# Side chains at the interface of a nanobody and an ASCH domain protein

Our target is an ASCH domain-containing protein from Microbacteriaceae, possibly a single domain of it: MRVAPDYTVESFGDSPRLADALLREVTHGAKRATAELATAFHADGDQLPRIGSHWIACDGRGHPAIIMRSTELRLATFNEVDEAFAYDEGEDDRTLASWRREHRRYWERTCAARGVEWSEDDEIVLERFRVVWPPEFAD

Our starting binder is this nanobody: EVQLVESGGGLVQPGRSLTLSCAASGFTGSVLFMGWYRQAPGKQRELVAAIVAGRIYYADSVKGRFTISRDNAKNSIYLQMNSLRPEDTALYYCAALLADPNDEVYWGQGTQVTVSS

Co-folded model of the target and the binder:
Amino acid sequence: MRVAPDYTVESFGDSPRLADALLREVTHGAKRATAELATAFHADGDQLPRIGSHWIACDGRGHPAIIMRSTELRLATFNEVDEAFAYDEGEDDRTLASWRREHRRYWERTCAARGVEWSEDDEIVLERFRVVWPPEFAD
Amino acid sequence: EVQLVESGGGLVQPGRSLTLSCAASGFTGSVLFMGWYRQAPGKQRELVAAIVAGRIYYADSVKGRFTISRDNAKNSIYLQMNSLRPEDTALYYCAALLADPNDEVYWGQGTQVTVSS
């Protein structure tokens, strides 16, 4: 009996440029967490991550660049996200203030593109991960 | 136990061809990555070609000359190496990463390819 793959293939962000920028934060920076609206997973037909599941992250041209394994998962709302998670997500200046500013901008944009209004009460999937491939970037 | 066994290496003249094979057994999960690395003396091991979630990658130095393929029924991958050059001389390793709890790359023992007049 064949079993469906227990990994996903996706790019960070919502554009090729953002995908490359965020990928670089994983490979050359401190990014080790990611956040996405639960509704975005359903809209894309994607499975929600599980602890131990793998994500093959692609660059802005769609080429697989790294493989990551989920180590922590939480559901939270926008205002429940704390400084520790913002720090581990490793984007911008790694503060909660910049995290909130940039993620508000991001989700307002992606929700609008889907024809819906973003709400601070929307569930967010908060994920921490480790890099497992390629060896030069592995944790 | 996961095992990767390479074969097909040898001494060949520049411009000639070789096919490397890697037979895998003992897989415990979905294959995230399978591919070929090589290591020349005094150099770091480098990726040559890979199949990652069904997508194929080649290093720039081999693109157009090397072709990777996979036989899923046999859990085998192959590397067709055409137009070989002296700089392709290296120990070639088969490597795999599985969606299993180990999160480690499995390596074969390597097969030597020497391109020389």

None of these binders has been made or assayed, so every structure and effect on binding is a prediction. We number residues sequentially along each chain, without an antibody numbering scheme.

The site spans several strands and neighboring loops. From the binder's CDR1, L32 rests against target Y7, H54 and I67. From CDR2, V52, A53 and R55 together cover target Y7, V9, I56, G62 and P64. Binder F33, Y37, L47 and L97 gather around target W133, while D103 in CDR3 forms a salt bridge with target R69. Each mutant is built on, and compared with, the current lead, initially this starting design.

## F33M

We begin in CDR1 with F33M, which is computed to be favorable and becomes the current lead. Methionine lies against target W133, as phenylalanine does. Binder V52 now reaches that tryptophan too, while binder A53 eases off target Y7. A flexible side chain may let its neighbors settle around the indole better than a rigid ring does.

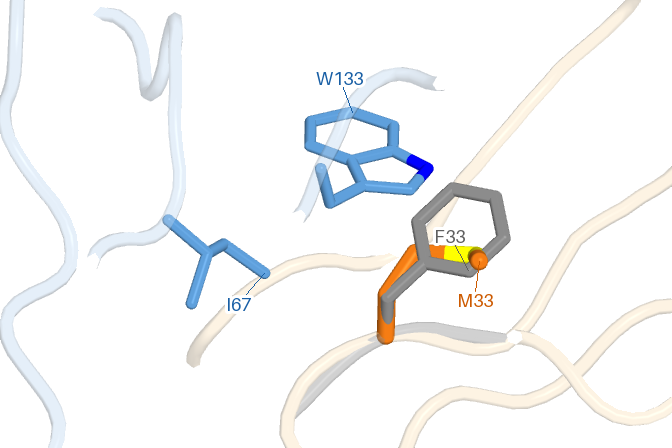
F33M beside target I67 and W133, with the old side chain gray, the new one orange and target residues blue. Here and below, any dashes link polar atoms that lie close in one sampled model; the text goes by what most predictions agree on, which may be fewer bonds.

## V31W+L98H

V31W+L98H is computed to be unfavorable, so we keep the lead. Binder V31 only grazes target Y7, and binder L98 only grazes target H54. Neither replacement finds a lasting partner. Binder A53 regains target Y7, but the contacts do not explain the setback.

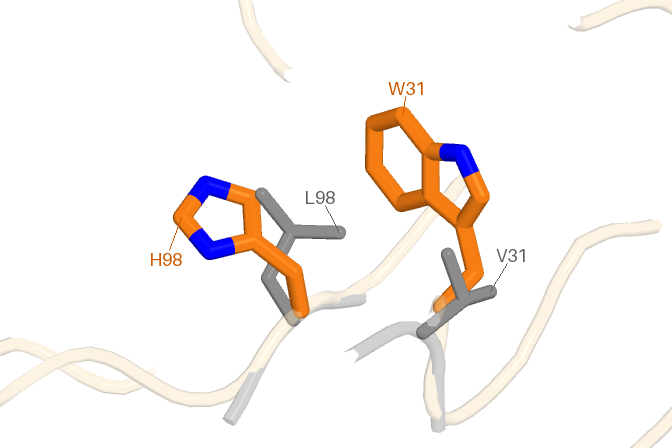
V31W+L98H, with no target residue near enough to draw.

## L32Y+L97M

L32Y+L97M is computed to be strongly unfavorable and is dropped. In the lead, binder L32 nestles among target Y7, H54, I56 and I67, and binder L97 spans target I67 and W133. The mutant cannot be placed reliably on the target. Tyrosine may be too bulky here, but we cannot separate its effect from methionine's.

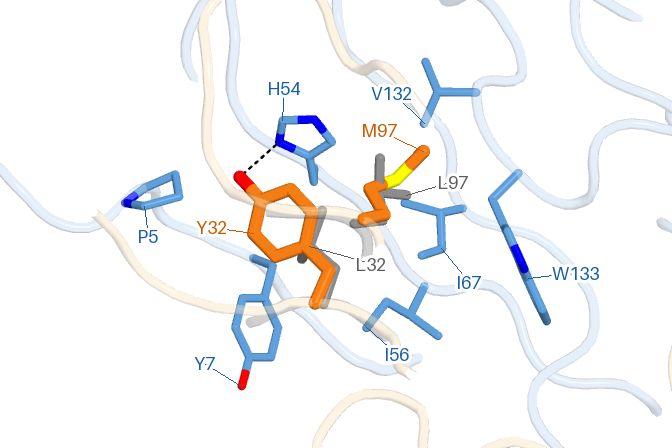
L32Y+L97M with target residues including Y7, H54, I67 and W133.

## A99P+D103I

In CDR3, A99P+D103I is computed to be unfavorable, and the lead stands. Proline presses against target D6, which alanine merely brushes. Isoleucine, however, gives up the aspartate's salt bridges to target R69 and R130 and its packing against target V132. Losing that charge pairing probably outweighs anything the proline adds.

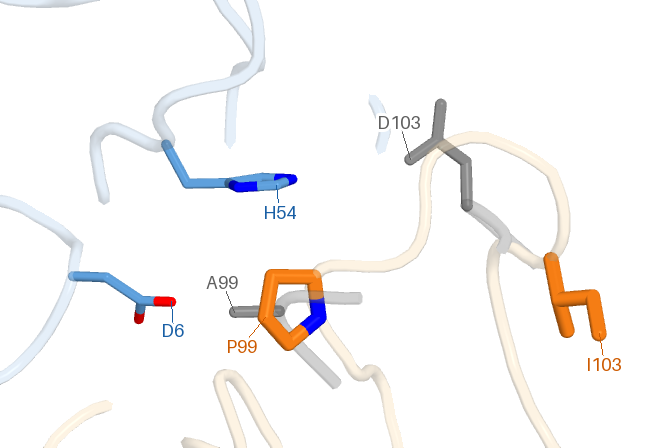
A99P+D103I near target D6 and H54, with the old binder superimposed on the new pose.

## L97W+D103W

The double tryptophan mutant, L97W+D103W, is computed to be unfavorable by a wide margin, and we discard it. It has no trustworthy pose, so we reason from what it replaces: a leucine fitted against target I67 and W133, and an aspartate paired with target arginines. Large neutral rings could crowd the first spot and cannot supply the charge at the second.

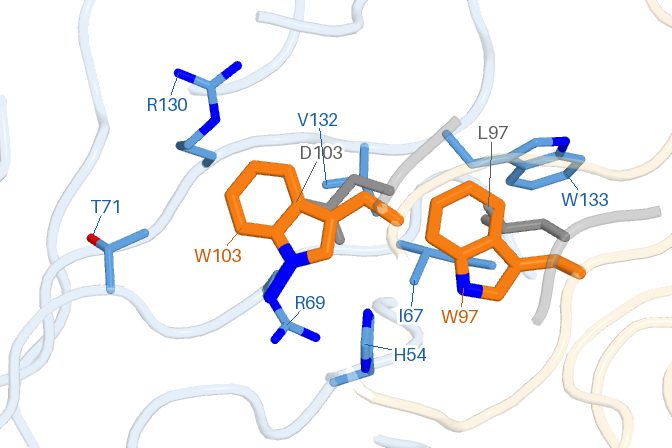
L97W+D103W with target residues including I67, R69, R130 and W133.

## V31L

On its own, V31L is computed to be unfavorable and is not kept. Valine's glancing touch on target Y7 gives way to no stable contact. Elsewhere, binder A53 picks up target Y7 and binder W107 picks up target P135. The cause of the decline is unclear, but notice that added contacts need not mean a better design.

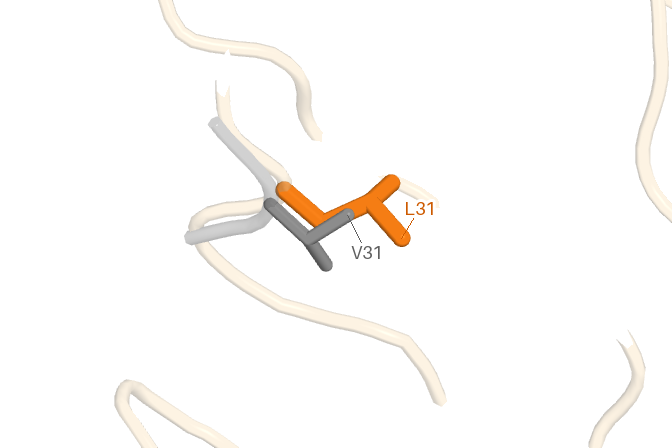
V31L, with no target residue within drawing range.

## V52F

Moving to CDR2, V52F is computed to be unfavorable, so valine stays. Both side chains meet target I56, P64 and W133, and the mutant adds packing between binder Y37 and target W133. The ring brings more volume to the same partners, which suggests that valine already fills this hydrophobic space adequately.

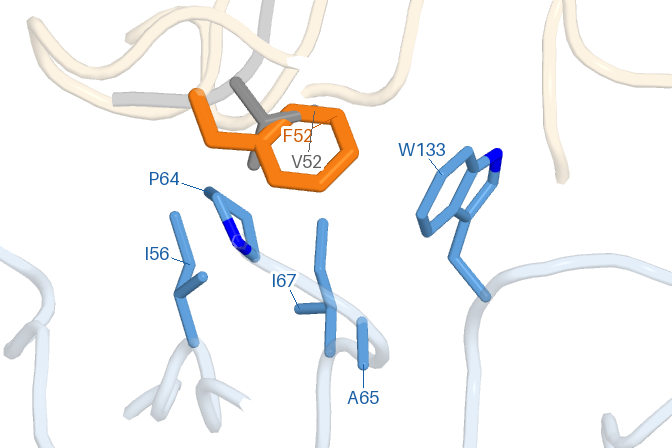
V52F among target I56, P64, A65, I67 and W133.

## M33F+V52I

M33F+V52I is computed to be unfavorable, and we set it aside. Binder position 33 still touches target W133, position 52 keeps target I56, P64 and W133, and binder A53 returns to target Y7. Undoing F33M plausibly accounts for some of the loss, leaving the isoleucine's share unknown.

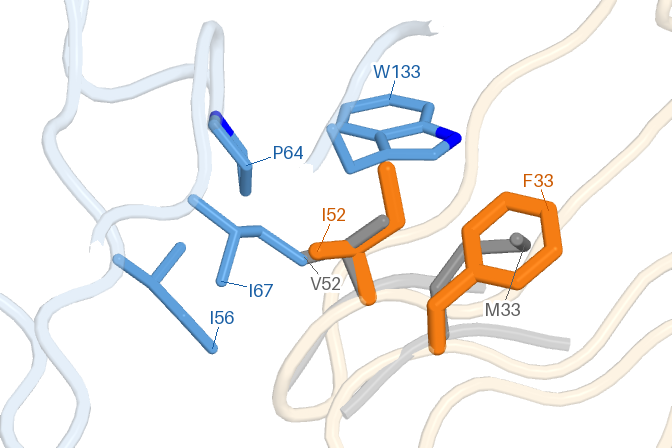
M33F+V52I beside target I56, P64, I67 and W133.

## V31K+A53V

V31K+A53V is computed to be markedly unfavorable and goes no further. In the lead, binder V31 skims target Y7, and binder A53 skims target Y7, V9 and I56. The mutant's placement is too uncertain to read contacts from. Crowding by the branched valine or a poorly accommodated lysine charge could be responsible.

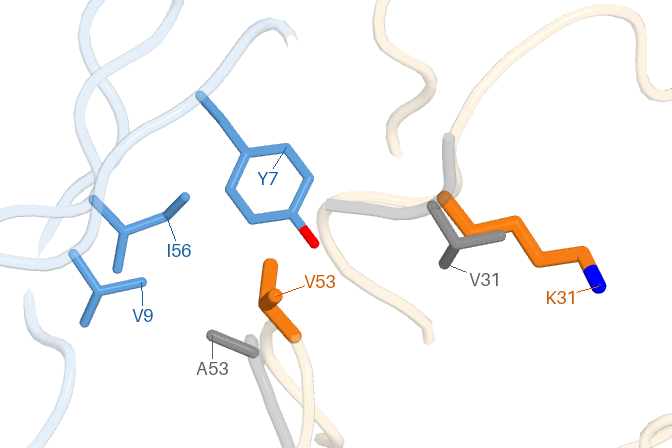
V31K+A53V with target Y7, V9 and I56.

## D103Q

The single mutation D103Q is computed to be unfavorable, so we retain aspartate. Glutamine is polar but neutral, and it holds none of the contacts with target R69, R130 or V132. Binder E104 forms a salt bridge to target R130 instead, apparently without making up the difference. With this position isolated, we have better grounds to infer that its negative charge matters.

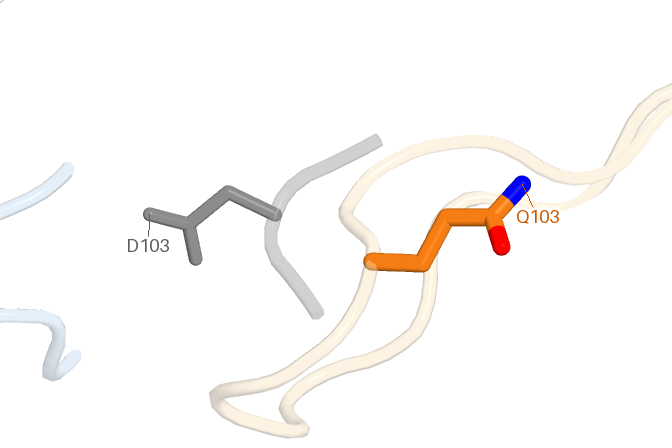
D103Q, with the old binder superimposed on the new pose and no target residue close enough to show.

## A53G+L98Q

A53G+L98Q is computed to be favorable, and both mutations enter the current lead. Glycine, like alanine, only brushes target Y7, V9 and I56, while glutamine loses leucine's faint contact with target H54. The new packing comes from binder R55, against target V9. Glycine may let CDR2 settle closer, and glutamine may suit a position facing water, but neither is tried alone.

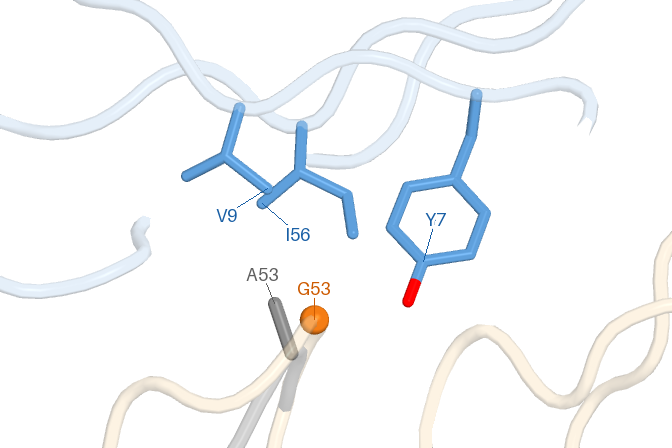
A53G near target Y7, V9 and I56.

## Y57V+V105I

Y57V+V105I is computed to be favorable and takes over as the current lead. Valine at binder position 57 sits against target P64, which tyrosine scarcely touches. Isoleucine at 105 trades a marginal contact with target W133 for packing against target P135. Binder L47 and L97 both lose target W133. Fitting aliphatic side chains to the nonpolar proline rings may more than compensate, though the credit belongs to the pair.

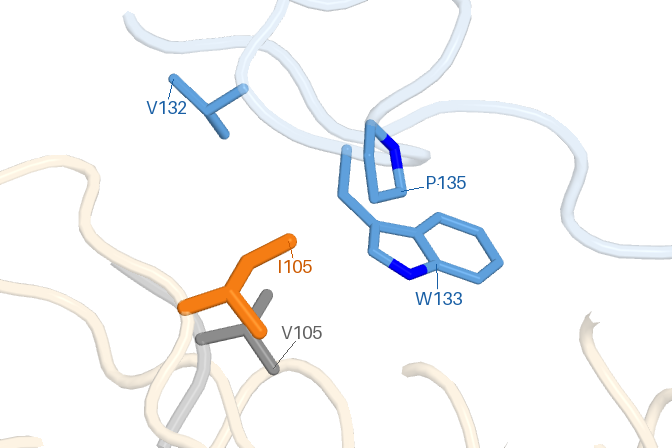
V105I beside target V132, W133 and P135.

## L32G+R55Q

L32G+R55Q is computed to be unfavorable, leaving the lead unchanged. Glycine surrenders leucine's packing against target Y7, H54 and I67. Glutamine keeps target P64 but loses arginine's contacts with target V9 and C58 and its hydrogen bond to the target G62 backbone. A new backbone hydrogen bond from binder P101 to target R69 seems too little to offset the lost hydrophobic cover.

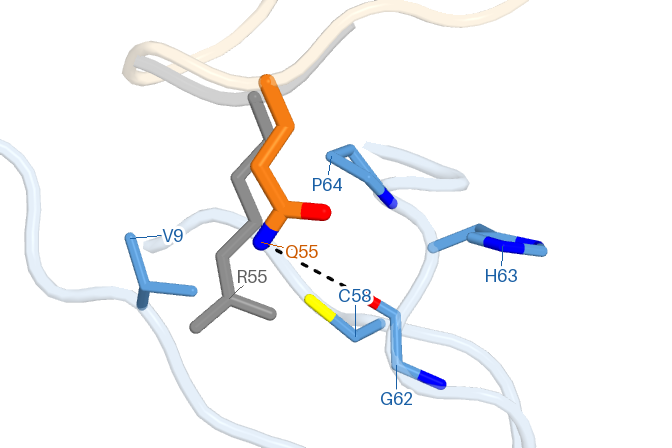
R55Q with target V9, C58, G62, H63 and P64.

## R55T+V57L

R55T+V57L is computed to be roughly neutral, and we stay with the lead. Of arginine's target partners, threonine retains only P64. Leucine meets that proline as valine does, and binder Y37 gains target P135. Either arginine's longer reach and hydrogen bond contribute little, or the other changes balance their loss.

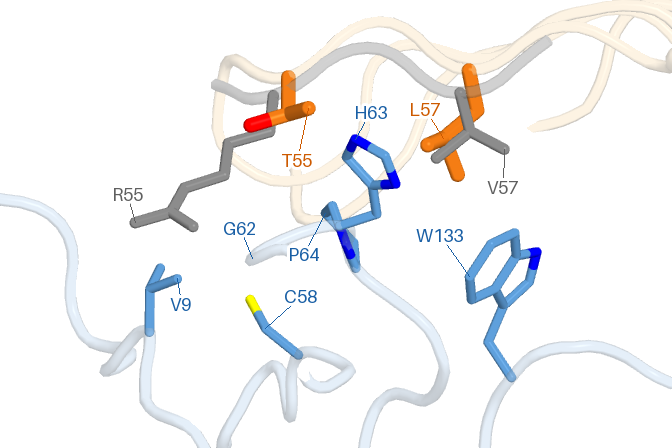
R55T+V57L with target residues including V9, C58, G62 and P64.

## M33Y+I105F

The aromatic pair M33Y+I105F is computed to be strongly unfavorable and is not adopted. Tyrosine keeps methionine's contact with target W133, and phenylalanine touches that residue in addition to target P135. Binder L97, meanwhile, loses target I67. The two rings may crowd the tryptophan and displace the leucine, though either could be the main problem.

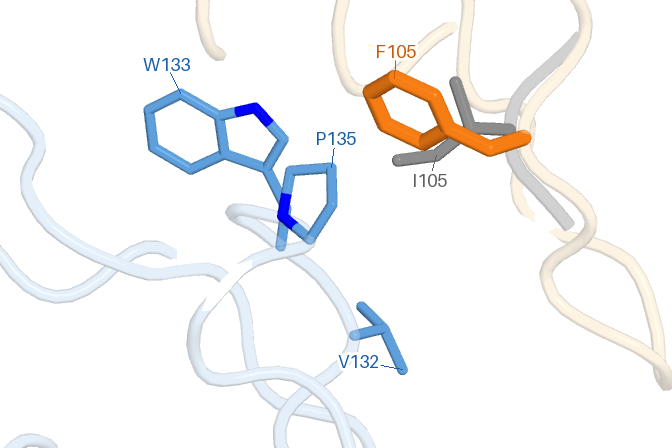
I105F beside target V132, W133 and P135.

## S30Y+G53F

S30Y+G53F is computed to be unfavorable, so the lead holds. Binder S30 hydrogen-bonds to the backbone and side chain of target D6 and rests on target Y7. Tyrosine instead lies along target R2 through P5, while binder F27 and V31 also engage the target's N-terminus. Phenylalanine at 53 meets target A4, Y7 and I56, where glycine makes little contact, and binder L32 loses target Y7. Contacts with a possibly mobile chain end seem a poor exchange for well-placed hydrogen bonds and leucine packing.

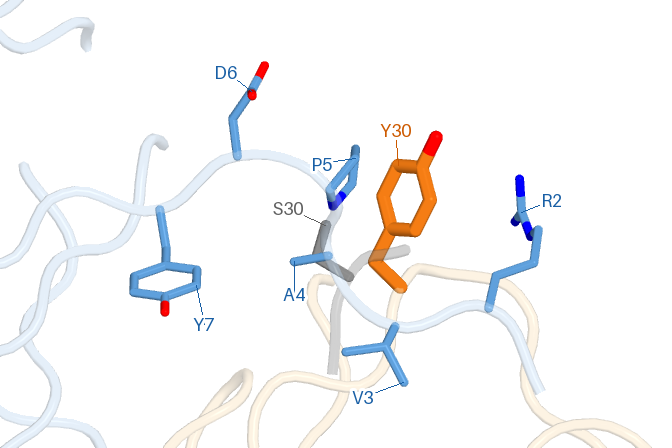
S30Y alongside target residues R2 through Y7.

## F33M+A53G+Y57V+L98Q+V105I

The best design overall carries these five mutations and is computed to be far more favorable than the start, with a confidently predicted interface.

Here is its sequence: EVQLVESGGGLVQPGRSLTLSCAASGFTGSVLMMGWYRQAPGKQRELVAAIVGGRIVYADSVKGRFTISRDNAKNSIYLQMNSLRPEDTALYYCAALQADPNDEIYWGQGTQVTVSS

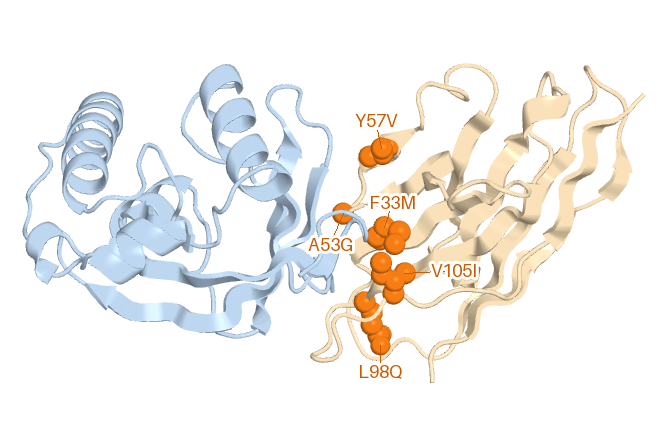
The whole final complex, with the target pale blue, the binder pale orange and side chains that differ from the start as orange spheres.

## What this target wants from a binder

The predictions favor moderately sized, nonaromatic side chains over the target's hydrophobic surface. Binder L32 covers target Y7, H54 and I67, with binder L97 also on that isoleucine. Flexible M33 and compact V52 on the binder share target W133, and binder V57 and I105 meet target P64 and P135, respectively.

Around that core, they favor a negative charge at binder position 103, facing target R69 and R130. The best design also keeps hydrogen bonds from binder S30 to target D6 and from binder Y37 to target W133. Binder G53 and Q98 are favored as a pair, while R55 appears replaceable, at least by threonine alongside V57L.

The predictions argue against removing the charge at binder 103, enlarging 31 or 52, and putting a ring at 33. Paired mutations also caution against bulk at 30, 53, 97 and 105, and against replacing L32. Every mutant here that introduces an aromatic ring is computed to be unfavorable, so on this surface the predictions favor a close fit over a larger side chain.